# Mutating a minibinder against FlgD

The target is basal-body rod modification protein FlgD from Maricaulaceae.

Target sequence: MEINPLGQALSGLTGSEAGLASGQLADTFDTFLTLLTQQLQNQDPLNPMDSQQFVSQLVEFSSVEQQISQNESLESLLALQAATANMGATDYIGKLATVSSDSAYLAEGFAQWQYGLPQEAASVRMNVVNAQGKTVARLDGETGAGPHMFTWDGKDEAGTVQPNGVYRLEITALDAKDNPIETPIRVTDRVTGVDLSGDEVRIEMGGLAIPIAQVIGVRQAPD

Starting binder: PKLEELMVELANAKDFTELGEWMKEATRKAFRMKRSGEITEKQLKRTLAILNEIYDRRAEEIMNQ

The predicted pose of the binder on its target:
């Protein structure tokens, strides 16, 4: 049985009042982030922490909080109950779907792509391309083998916030001999609708319409 | 759910698909916290860096199982 330690770190605000507290809550949150960072950076070569032990230590250092937690839990239960009441073709609505796609929907301040490298790359270049085919951002990506997550904050190279909508990620990964490396891209987002009008069922993920056959995974969305 | 609960789920993801799912939701929560004023832009950037670190560590563990 694990103790819920993240709430403990948040409740460590000494002398704070809820209405006063954005600076003091910010200080407590920064302390929590610092402890997490130190744990992630402090691998003991003689006794390295595994994921389960790391999670347990993280849980132990947090502290439990209060009435905000109750409100979030109730909202999550209500969302789950609504999802389970919808059977049949609309069962996907409200869930997280993962699809094979290089296009993601920018909303809520970000768009996110997961890309995979079957081997370590010498370089990874990424372009974010808008619906009109214009490159709005150019970035270097992570080069290690395995999956990587790219989160884009919706700002172009000048720092200008781009409109919500569909953006495509172009990735060029090269090995040390400048040969291209295949980089499959996946996108996860909440399902907002189902289109039954065509020859095949399509799910809507923001502004994307994806054949349901291309869905790789489905999960109940939190909250 | 709280950001810390989502971080725990991310750290314990069973496969790469689940890893991506929890990363999306943890990232969404962090941006909503910034929009609601619960955290600052600086704190958002630190949070995203921590989420990436958790993601990368768990991805490596899954690859090595």
């Amino acid at each position: 049985m694990e103790i819920n330690p993240l709430g403990q770190a948040l409740s460590g605000l000494t002398g704070s009042e809820a209405g006063l507290a954005s600076g003091q809550l910010a200080d407590t949150f920064d302390t929590f982030l610092t402890l997490l960072t130190q744990q992630l950076q402090n691998q003991d070569p003689l006794n390295p922490m595994d994921s389960q032990q790391f999670v347990s230590q993280l849980v132990e250092f947090s502290s439990v909080e209060q009435q905000i937690s109750q409100n979030e839990s109730l909202e999550s239960l209500l969302a789950l109950q609504a999802a389970t009441a919808n059977m049949g073709a609309t069962d996907y609505i409200g869930k997280l779907a993962t699809v094979s796609s290089d296009s993601a929907y920018l909303a809520e301040g970000f768009a996110q792509w997961q890309y995979g490298l079957p081997q370590e790359a010498a370089s990874v270049r990424m372009n974010v391309v808008n619906a009109q085919g214009k490159t709005v951002a150019r970035l270097d990506g992570e080069t290690g083998a395995g999956p990587h997550m790219f989160t884009w904050d919706g700002k172009d190279e000048a720092g200008t916030v781009q409109p919500n909508g569909v953006y495509r990620l172009e990735i060029t990964a090269l090995d040390a001999k400048d040969n291209p490396i295949e980089t499959p891209i996946r996108v996860t987002d909440r399902v907002t609708g189902v289109d039954l009008s065509g020859d095949e069922v399509r799910i809507e993920m923001g502004g994307l319409a994806i054949p349901i056959a291309q869905v790789i995974g489905v999960r109940q969305a939190p909250d | 759910p709280k950001l810390e609960e989502l971080m725990v789920e991310l750290a314990n993801a069973k496969d790469f698909t689940e890893l991506g799912e929890w990363m999306k939701e943890a990232t969404r929560k962090a941006f909503r916290m910034k929009r609601s004023g619960e955290i600052t832009e600086k704190q958002l950037k630190r949070t995203l860096a921590i989420l990436n670190e958790i993601y990368d560590r768990r991805a490596e563990e899954i690859m090595n199982q």

Every structure and every verdict on binding here was computed, and none was measured.

1. The first variant combined E25K, Q43N and R57F. Glu25, on the binder's second helix, lay against the target's Leu96 and Pro222 and formed a salt bridge with its Arg190, while Gln43 and Arg57, on the third helix, had no regular partners. The predicted call was sharply reduced binding, so the starting design remained the parent. The complex could not be modelled reliably. A lysine facing Arg190 would turn attraction into repulsion, though the other mutations may have contributed.

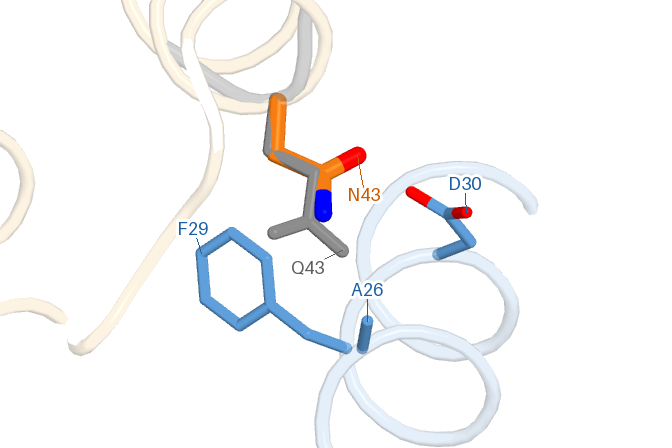
Q43N near target Ala26, Phe29 and Asp30, with the variant overlaid on the parent's pose (old side chain gray, new one orange, target residues blue). Only one of the repeated predictions is pictured each time, with dashes for its possible hydrogen bonds; a bond that most other predictions lack is treated as absent in the text.

2. M23W, T27F and R28Y altered the middle of the second helix. Met23 touched the target's Met149, Thr27 met its Phe110 and hydrogen-bonded to its Gln112, and Arg28 lay along its Glu108 and Phe110. In silico, affinity fell far below the parent's. No convincing binding arrangement emerged, perhaps because three aromatic rings overcrowded a close-fitting surface.

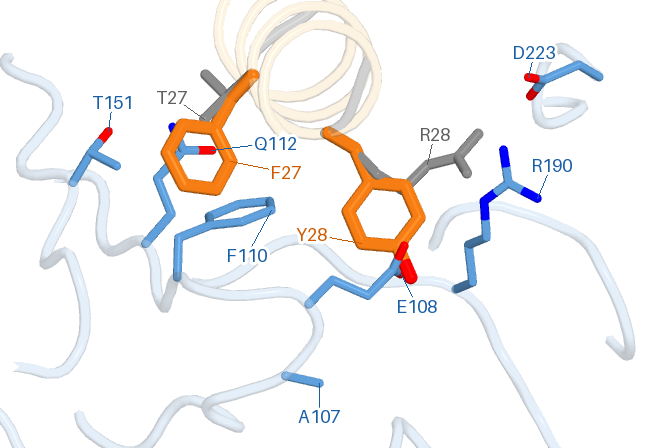
T27F and R28Y overlaid on the parent's pose, beside target Glu108, Phe110, Gln112 and Arg190.

3. Next came T27I and F31H. Thr27 supplied the hydrogen bond to the target's Gln112, and Phe31 rested on the target's Gly109 and Phe110. The modelled interaction lost much of its strength. The binder's placement became uncertain. Isoleucine lacks threonine's hydroxyl, and histidine is smaller and more polar than phenylalanine, so either could have hurt.

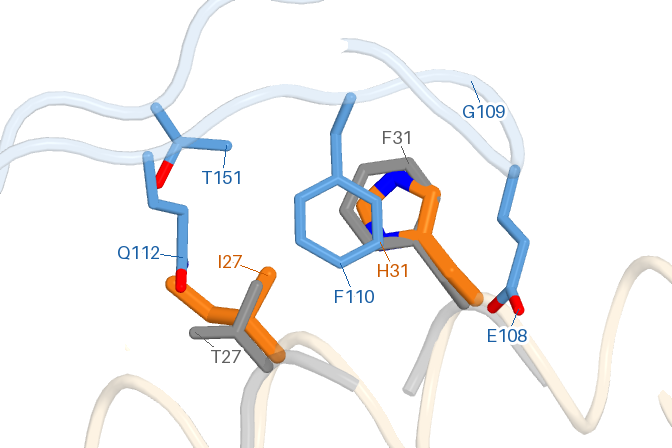
F31H and T27I beside target Gly109, Phe110 and Gln112.

4. F31Y added a hydroxyl to the binder ring covering the target's Gly109 and Phe110. With this mutation adopted, the target was predicted to be held far more tightly, and the variant became the parent. The binder repositioned, but Tyr31 touched the same two residues and showed no new hydrogen bond. The contacts did not explain the gain.

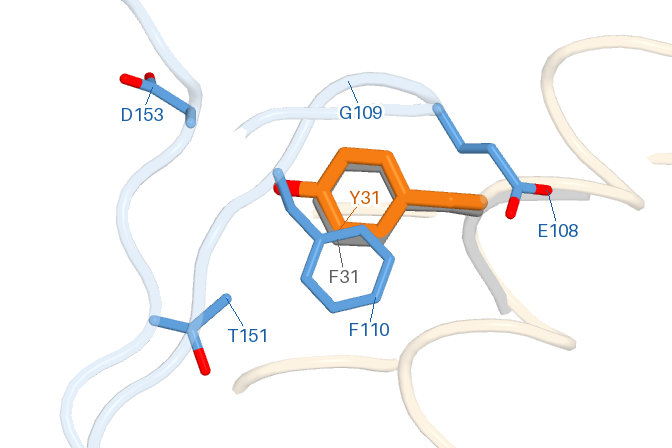
F31Y beside target Gly109, Phe110, Thr151 and Asp153.

5. E21Q removed a charge from the second helix, where Glu21 touched the target's Leu96, Thr188 and Arg219 and formed a salt bridge with that arginine. With E21Q, the binder was predicted to grip much worse. Gln21 kept only Leu96. The binder's Asp15 took up a salt bridge to Arg219, but its Pro1 left the target's tail and its Phe16 lost a backbone hydrogen bond to the target's Gln114. In this setting, the glutamine apparently found nothing to replace the charged pairing.

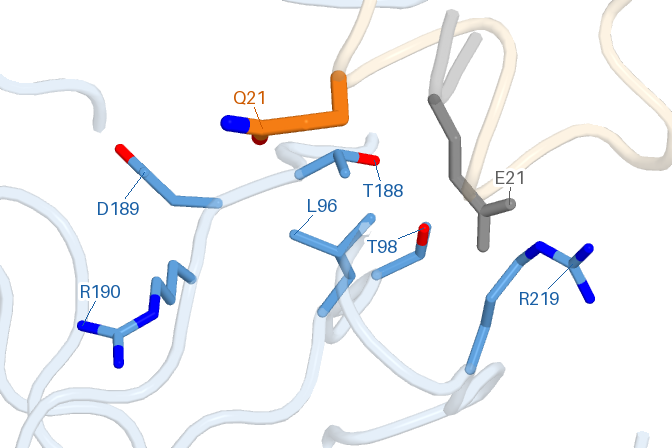
E21Q among target Leu96, Thr188 and Arg219.

6. E41Q neutralized a third-helix glutamate that only grazed the target's Lys155. The predicted consequence was weakened binding. Gln41 had no lasting contact, and as the binder moved, its Lys24 gained a backbone hydrogen bond to the target's Gln112 while its Met63 left the target's Ala145. Even a loose attraction to Lys155 may have been useful.

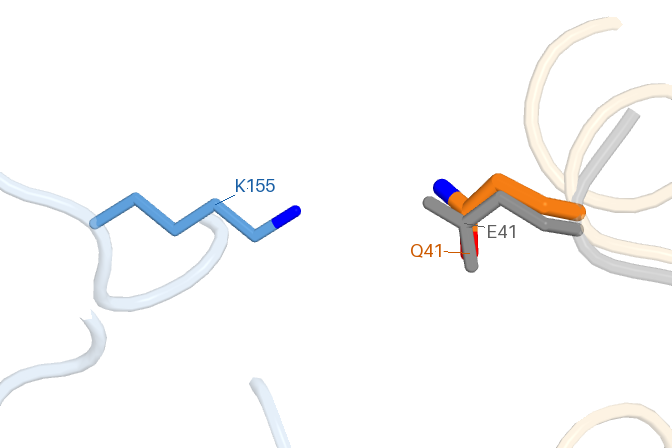
E41Q near target Lys155.

7. Y31F, R32M and Y55E came together. Tyr31 covered the target's Gly109 and Phe110, and Arg32 formed a salt bridge with its Glu108. Tyr55, on the third helix, hydrogen-bonded to the target's Gln114 and lay across its Pro147, His148 and Met149. The prediction was a steep drop in binding. No dependable complex was obtained, plausibly because a salt bridge and a broad aromatic contact were removed at once.

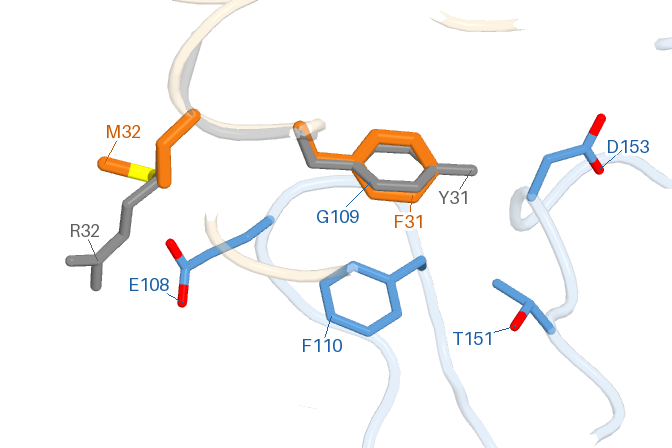
Y31F and R32M overlaid on the parent's pose, near target Glu108, Gly109 and Phe110.

8. K24R was paired with A59S. Lys24 touched the target's Phe110, Gln112, Thr188 and Asp189, bonding to the Thr188 backbone and forming a salt bridge with Asp189. Ala59 sat against the target's Pro147. Computed affinity declined relative to the parent. In a shifted complex, Arg24 preserved both polar bonds but lost Gln112, and Ser59 only brushed Pro147. Looser packing at either site could account for the decline.

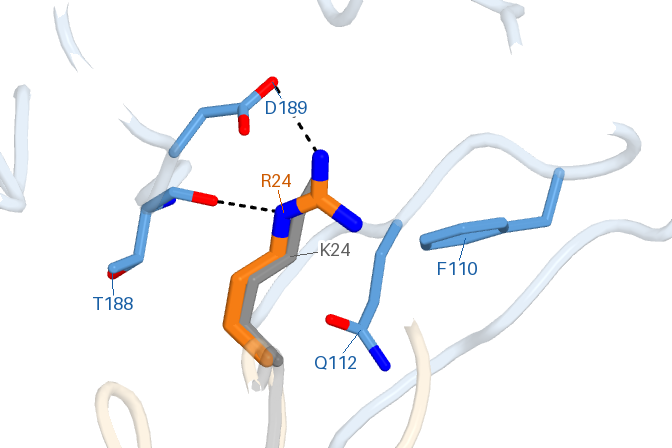
K24R among target Phe110, Gln112, Thr188 and Asp189.

9. F16I, T27S and M63A each shrank a side chain. Phe16 touched the target's Pro147 and made a backbone hydrogen bond to its Gln114, Thr27 met its Phe110 and Gln112, and Met63 covered its Ala145 and Gly146. The predicted interaction lost strength against the parent. The binder moved, and although Ser27 retained threonine's contacts, Ile16 kept only Pro147 and Ala63 no longer reached the target. That suggested a cost at the ends of the interface, without isolating either mutation.

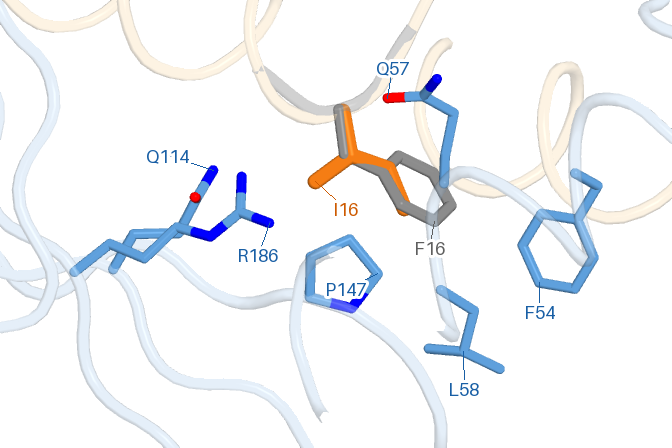
F16I near target Gln114, Pro147 and Arg186, with the parent overlaid on the new pose.

10. Y55T replaced only the tyrosine that bonded to the target's Gln114 and spanned its Pro147, His148 and Met149. The target was expected to be held far more weakly as a result. The binder could not be placed with any assurance. Threonine has a hydroxyl too, but probably lacks the reach and flat surface this site needs.

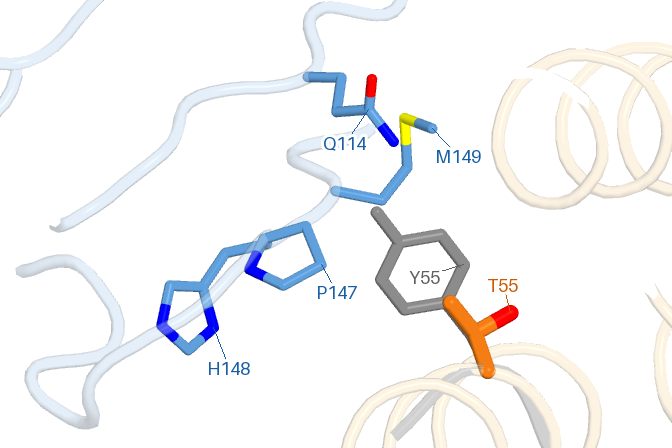
Y55T overlaid on the parent's pose, beside target Gln114, Pro147, His148 and Met149.

11. E25H changed the glutamate that touched the target's Leu96 and Pro222 and paired with its Arg190. With E25H, the modelled grip was much worse. His25 kept both nonpolar contacts but lost the salt bridge. The binder shifted, picking up the target's Phe29 and Phe32 while its Lys24 stopped packing against the target's Thr188 and Asp189. The charge pair probably helped hold the helix in register.

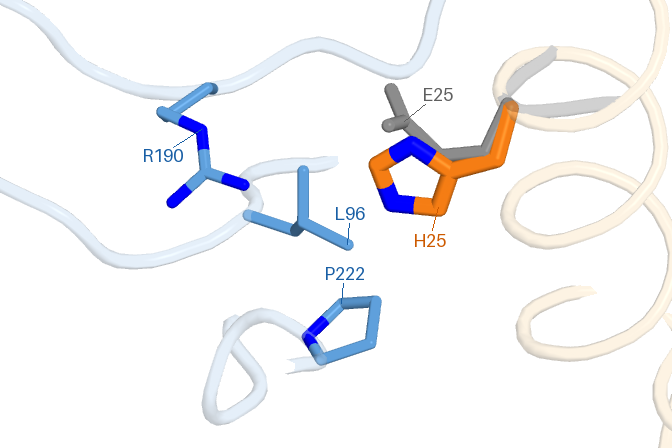
E25H beside target Leu96, Arg190 and Pro222, with the parent overlaid on the new pose.

12. K24L and E25Y replaced neighboring charges, which formed salt bridges with the target's Asp189 and Arg190, respectively. The computed consequence was greatly weakened binding. No trustworthy complex resulted. Neither new side chain could form a salt bridge, and the loss at position 25 alone might have been enough.

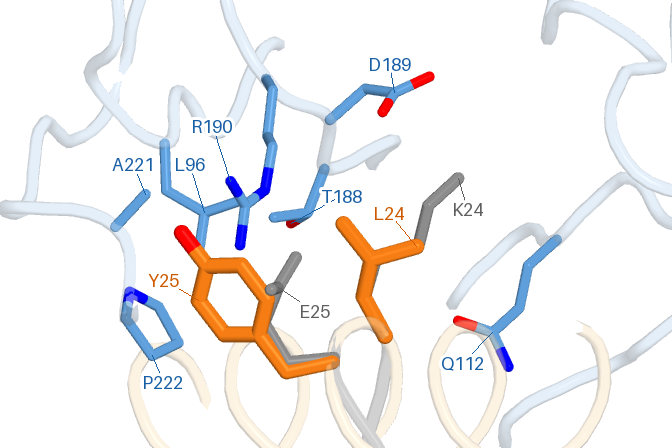
K24L and E25Y overlaid on the parent's pose, near target Leu96, Thr188, Asp189 and Arg190.

13. E25D and R32H altered the binder's partners for the target's Arg190 and Glu108. The predicted call was heavily reduced binding. Neither new residue held a consistent contact, and the displaced binder also lost its Pro1 contacts and the Phe16 hydrogen bond. Aspartate kept the charge but may have been too short, while histidine, shorter than arginine and mostly neutral, was probably a poor partner for Glu108.

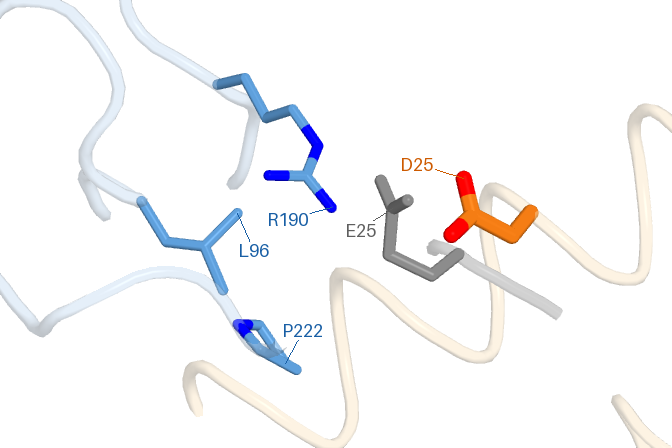
E25D near target Leu96, Arg190 and Pro222.

14. T17I and K24Y changed two polar residues on the second helix. Thr17 hydrogen-bonded to the target's Arg186, and Lys24 was bonded to its Thr188 backbone and Asp189. In silico, affinity improved, making this the new parent. After some repositioning, Tyr24 lay against the target's Leu96, Phe110, Thr188 and Asp189 and hydrogen-bonded to Asp189. Ile17 lightly touched the target's Thr98, Arg186, Ile216 and Gly217. Added nonpolar contact may have outweighed the lost polar bonds, including Phe16's, though the credit could not be divided.

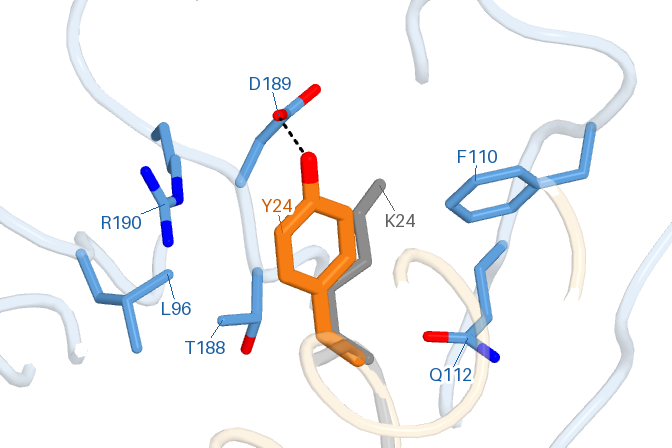
K24Y among target Leu96, Phe110, Thr188 and Asp189.

15. G20L put a side chain where the second helix passed just within reach of the target's Gln114, Met149 and Thr188. The predicted interaction was far weaker than the parent's. Yet Leu20 pressed against all three, plus the target's Arg186 and Val187. More contact did not mean a better fit, and glycine probably let the helix sit close without crowding the strands.

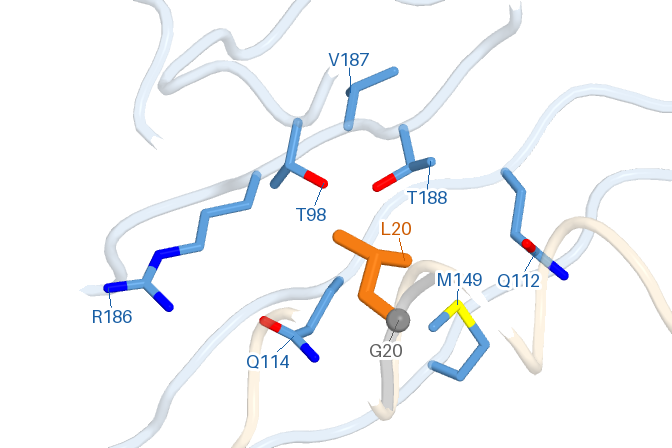
G20L near target Gln114, Met149, Arg186 and Thr188, with the parent overlaid on the new pose.

16. I17T and Y31F restored two starting residues. Ile17 had skimmed the patch around the target's Thr98 and Ile216, and Tyr31 had covered its Gly109 and Phe110. The target was predicted to be held more weakly. Thr17 regained its bond to the target's Arg186 and Phe31 kept the ring's contacts, but the binder's Glu18 no longer lay against the target's Arg219. Isoleucine may suit position 17 better, although the pair could not establish that.

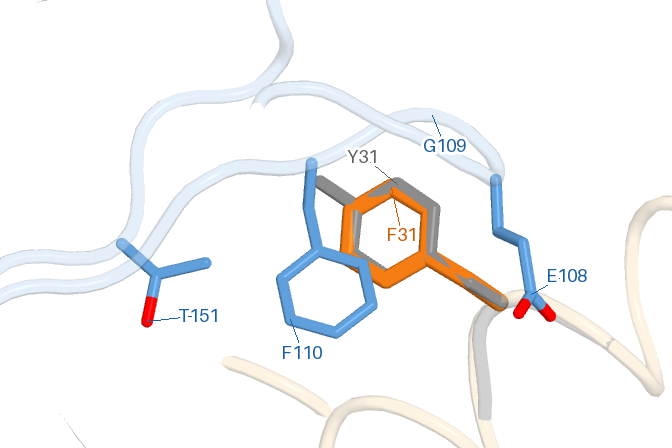
Y31F beside target Glu108, Gly109 and Phe110, with the parent overlaid on the new pose.

17. P1M, E21Q and Q43E were combined. Pro1 touched the target's Pro222, Glu21 formed a salt bridge with its Arg219, and Gln43 had no regular partner. With these mutations, the predicted grip was better, and all three were carried forward. Met1 kept Pro222 and added a backbone hydrogen bond to the target's Asp223, while Glu43 stayed unengaged. Gln21 now touched the target's Leu96, Thr188 and Arg219 and hydrogen-bonded to its Thr98 and Arg219. As the binder resettled, Ile17 nestled against the target's Thr98 and Ile216, and Phe16 recovered its hydrogen bond. Unlike in variant 5, the glutamine found polar partners, suggesting that its value depended on the surrounding mutations.

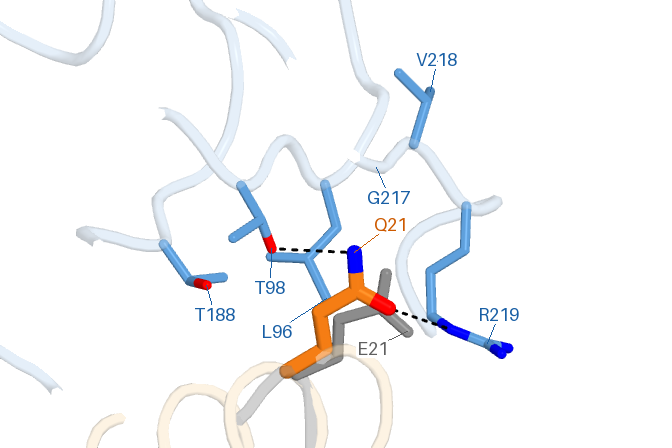
E21Q among target Leu96, Thr98, Thr188 and Arg219.

18. Y31F, on its own, removed the hydroxyl from the ring over the target's Gly109 and Phe110. The predicted consequence was preserved binding, and the parent kept Tyr31. Phe31 made the same contacts. The advantage seen in variant 4 evidently depended on context, and here the ring alone seemed sufficient.

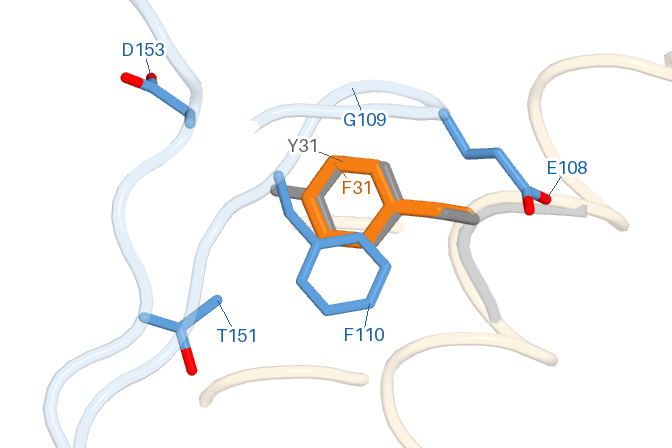
Y31F beside target Gly109, Phe110, Thr151 and Asp153.

The best design was variant 17, carrying P1M, T17I, E21Q, K24Y, F31Y and Q43E. It had a confidently modelled interface and was predicted to bind far better than the starting binder.

Final binder: MKLEELMVELANAKDFIELGQWMYEATRKAYRMKRSGEITEKELKRTLAILNEIYDRRAEEIMNQ

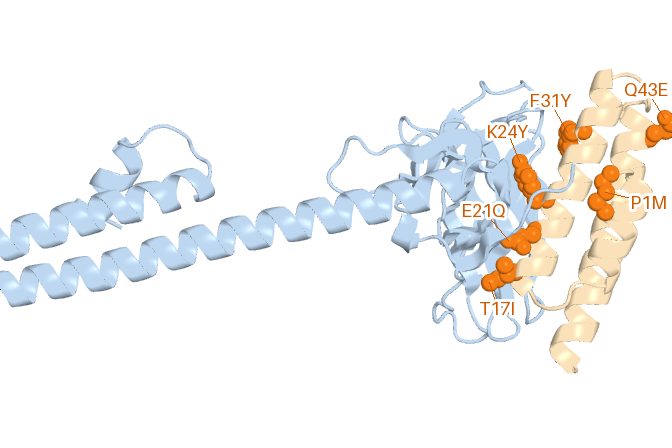
The final complex, with the target pale blue, the binder pale orange and side chains that differ from the start shown as orange spheres.

The predictions favored a second helix lying close against FlgD's strands, with glycine at binder position 20 and Glu25 reaching the target's Arg190. They also favored Tyr55 on the third helix, covering the target's Pro147 to Met149 and bonding to its Gln114. Single mutations gave these three positions the clearest support.

Around them, the preferred binder had an aromatic ring at 31 over the target's Gly109 and Phe110, a small hydroxyl-bearing residue at 27 for its Gln112, and Arg32 for its Glu108. Ile17 with Tyr24 suited the partly nonpolar strand surface. Position 21 appeared to need a polar link to the target's Arg219, through glutamate or, in the final setting, glutamine.

The predictions argued against adding bulk at 20, shortening Tyr55, giving up Glu25's charge or reach, and neutralizing Glu41. Crowding positions 23, 27 and 28 with rings, or trimming 16, 27 and 63 together, was also disfavored.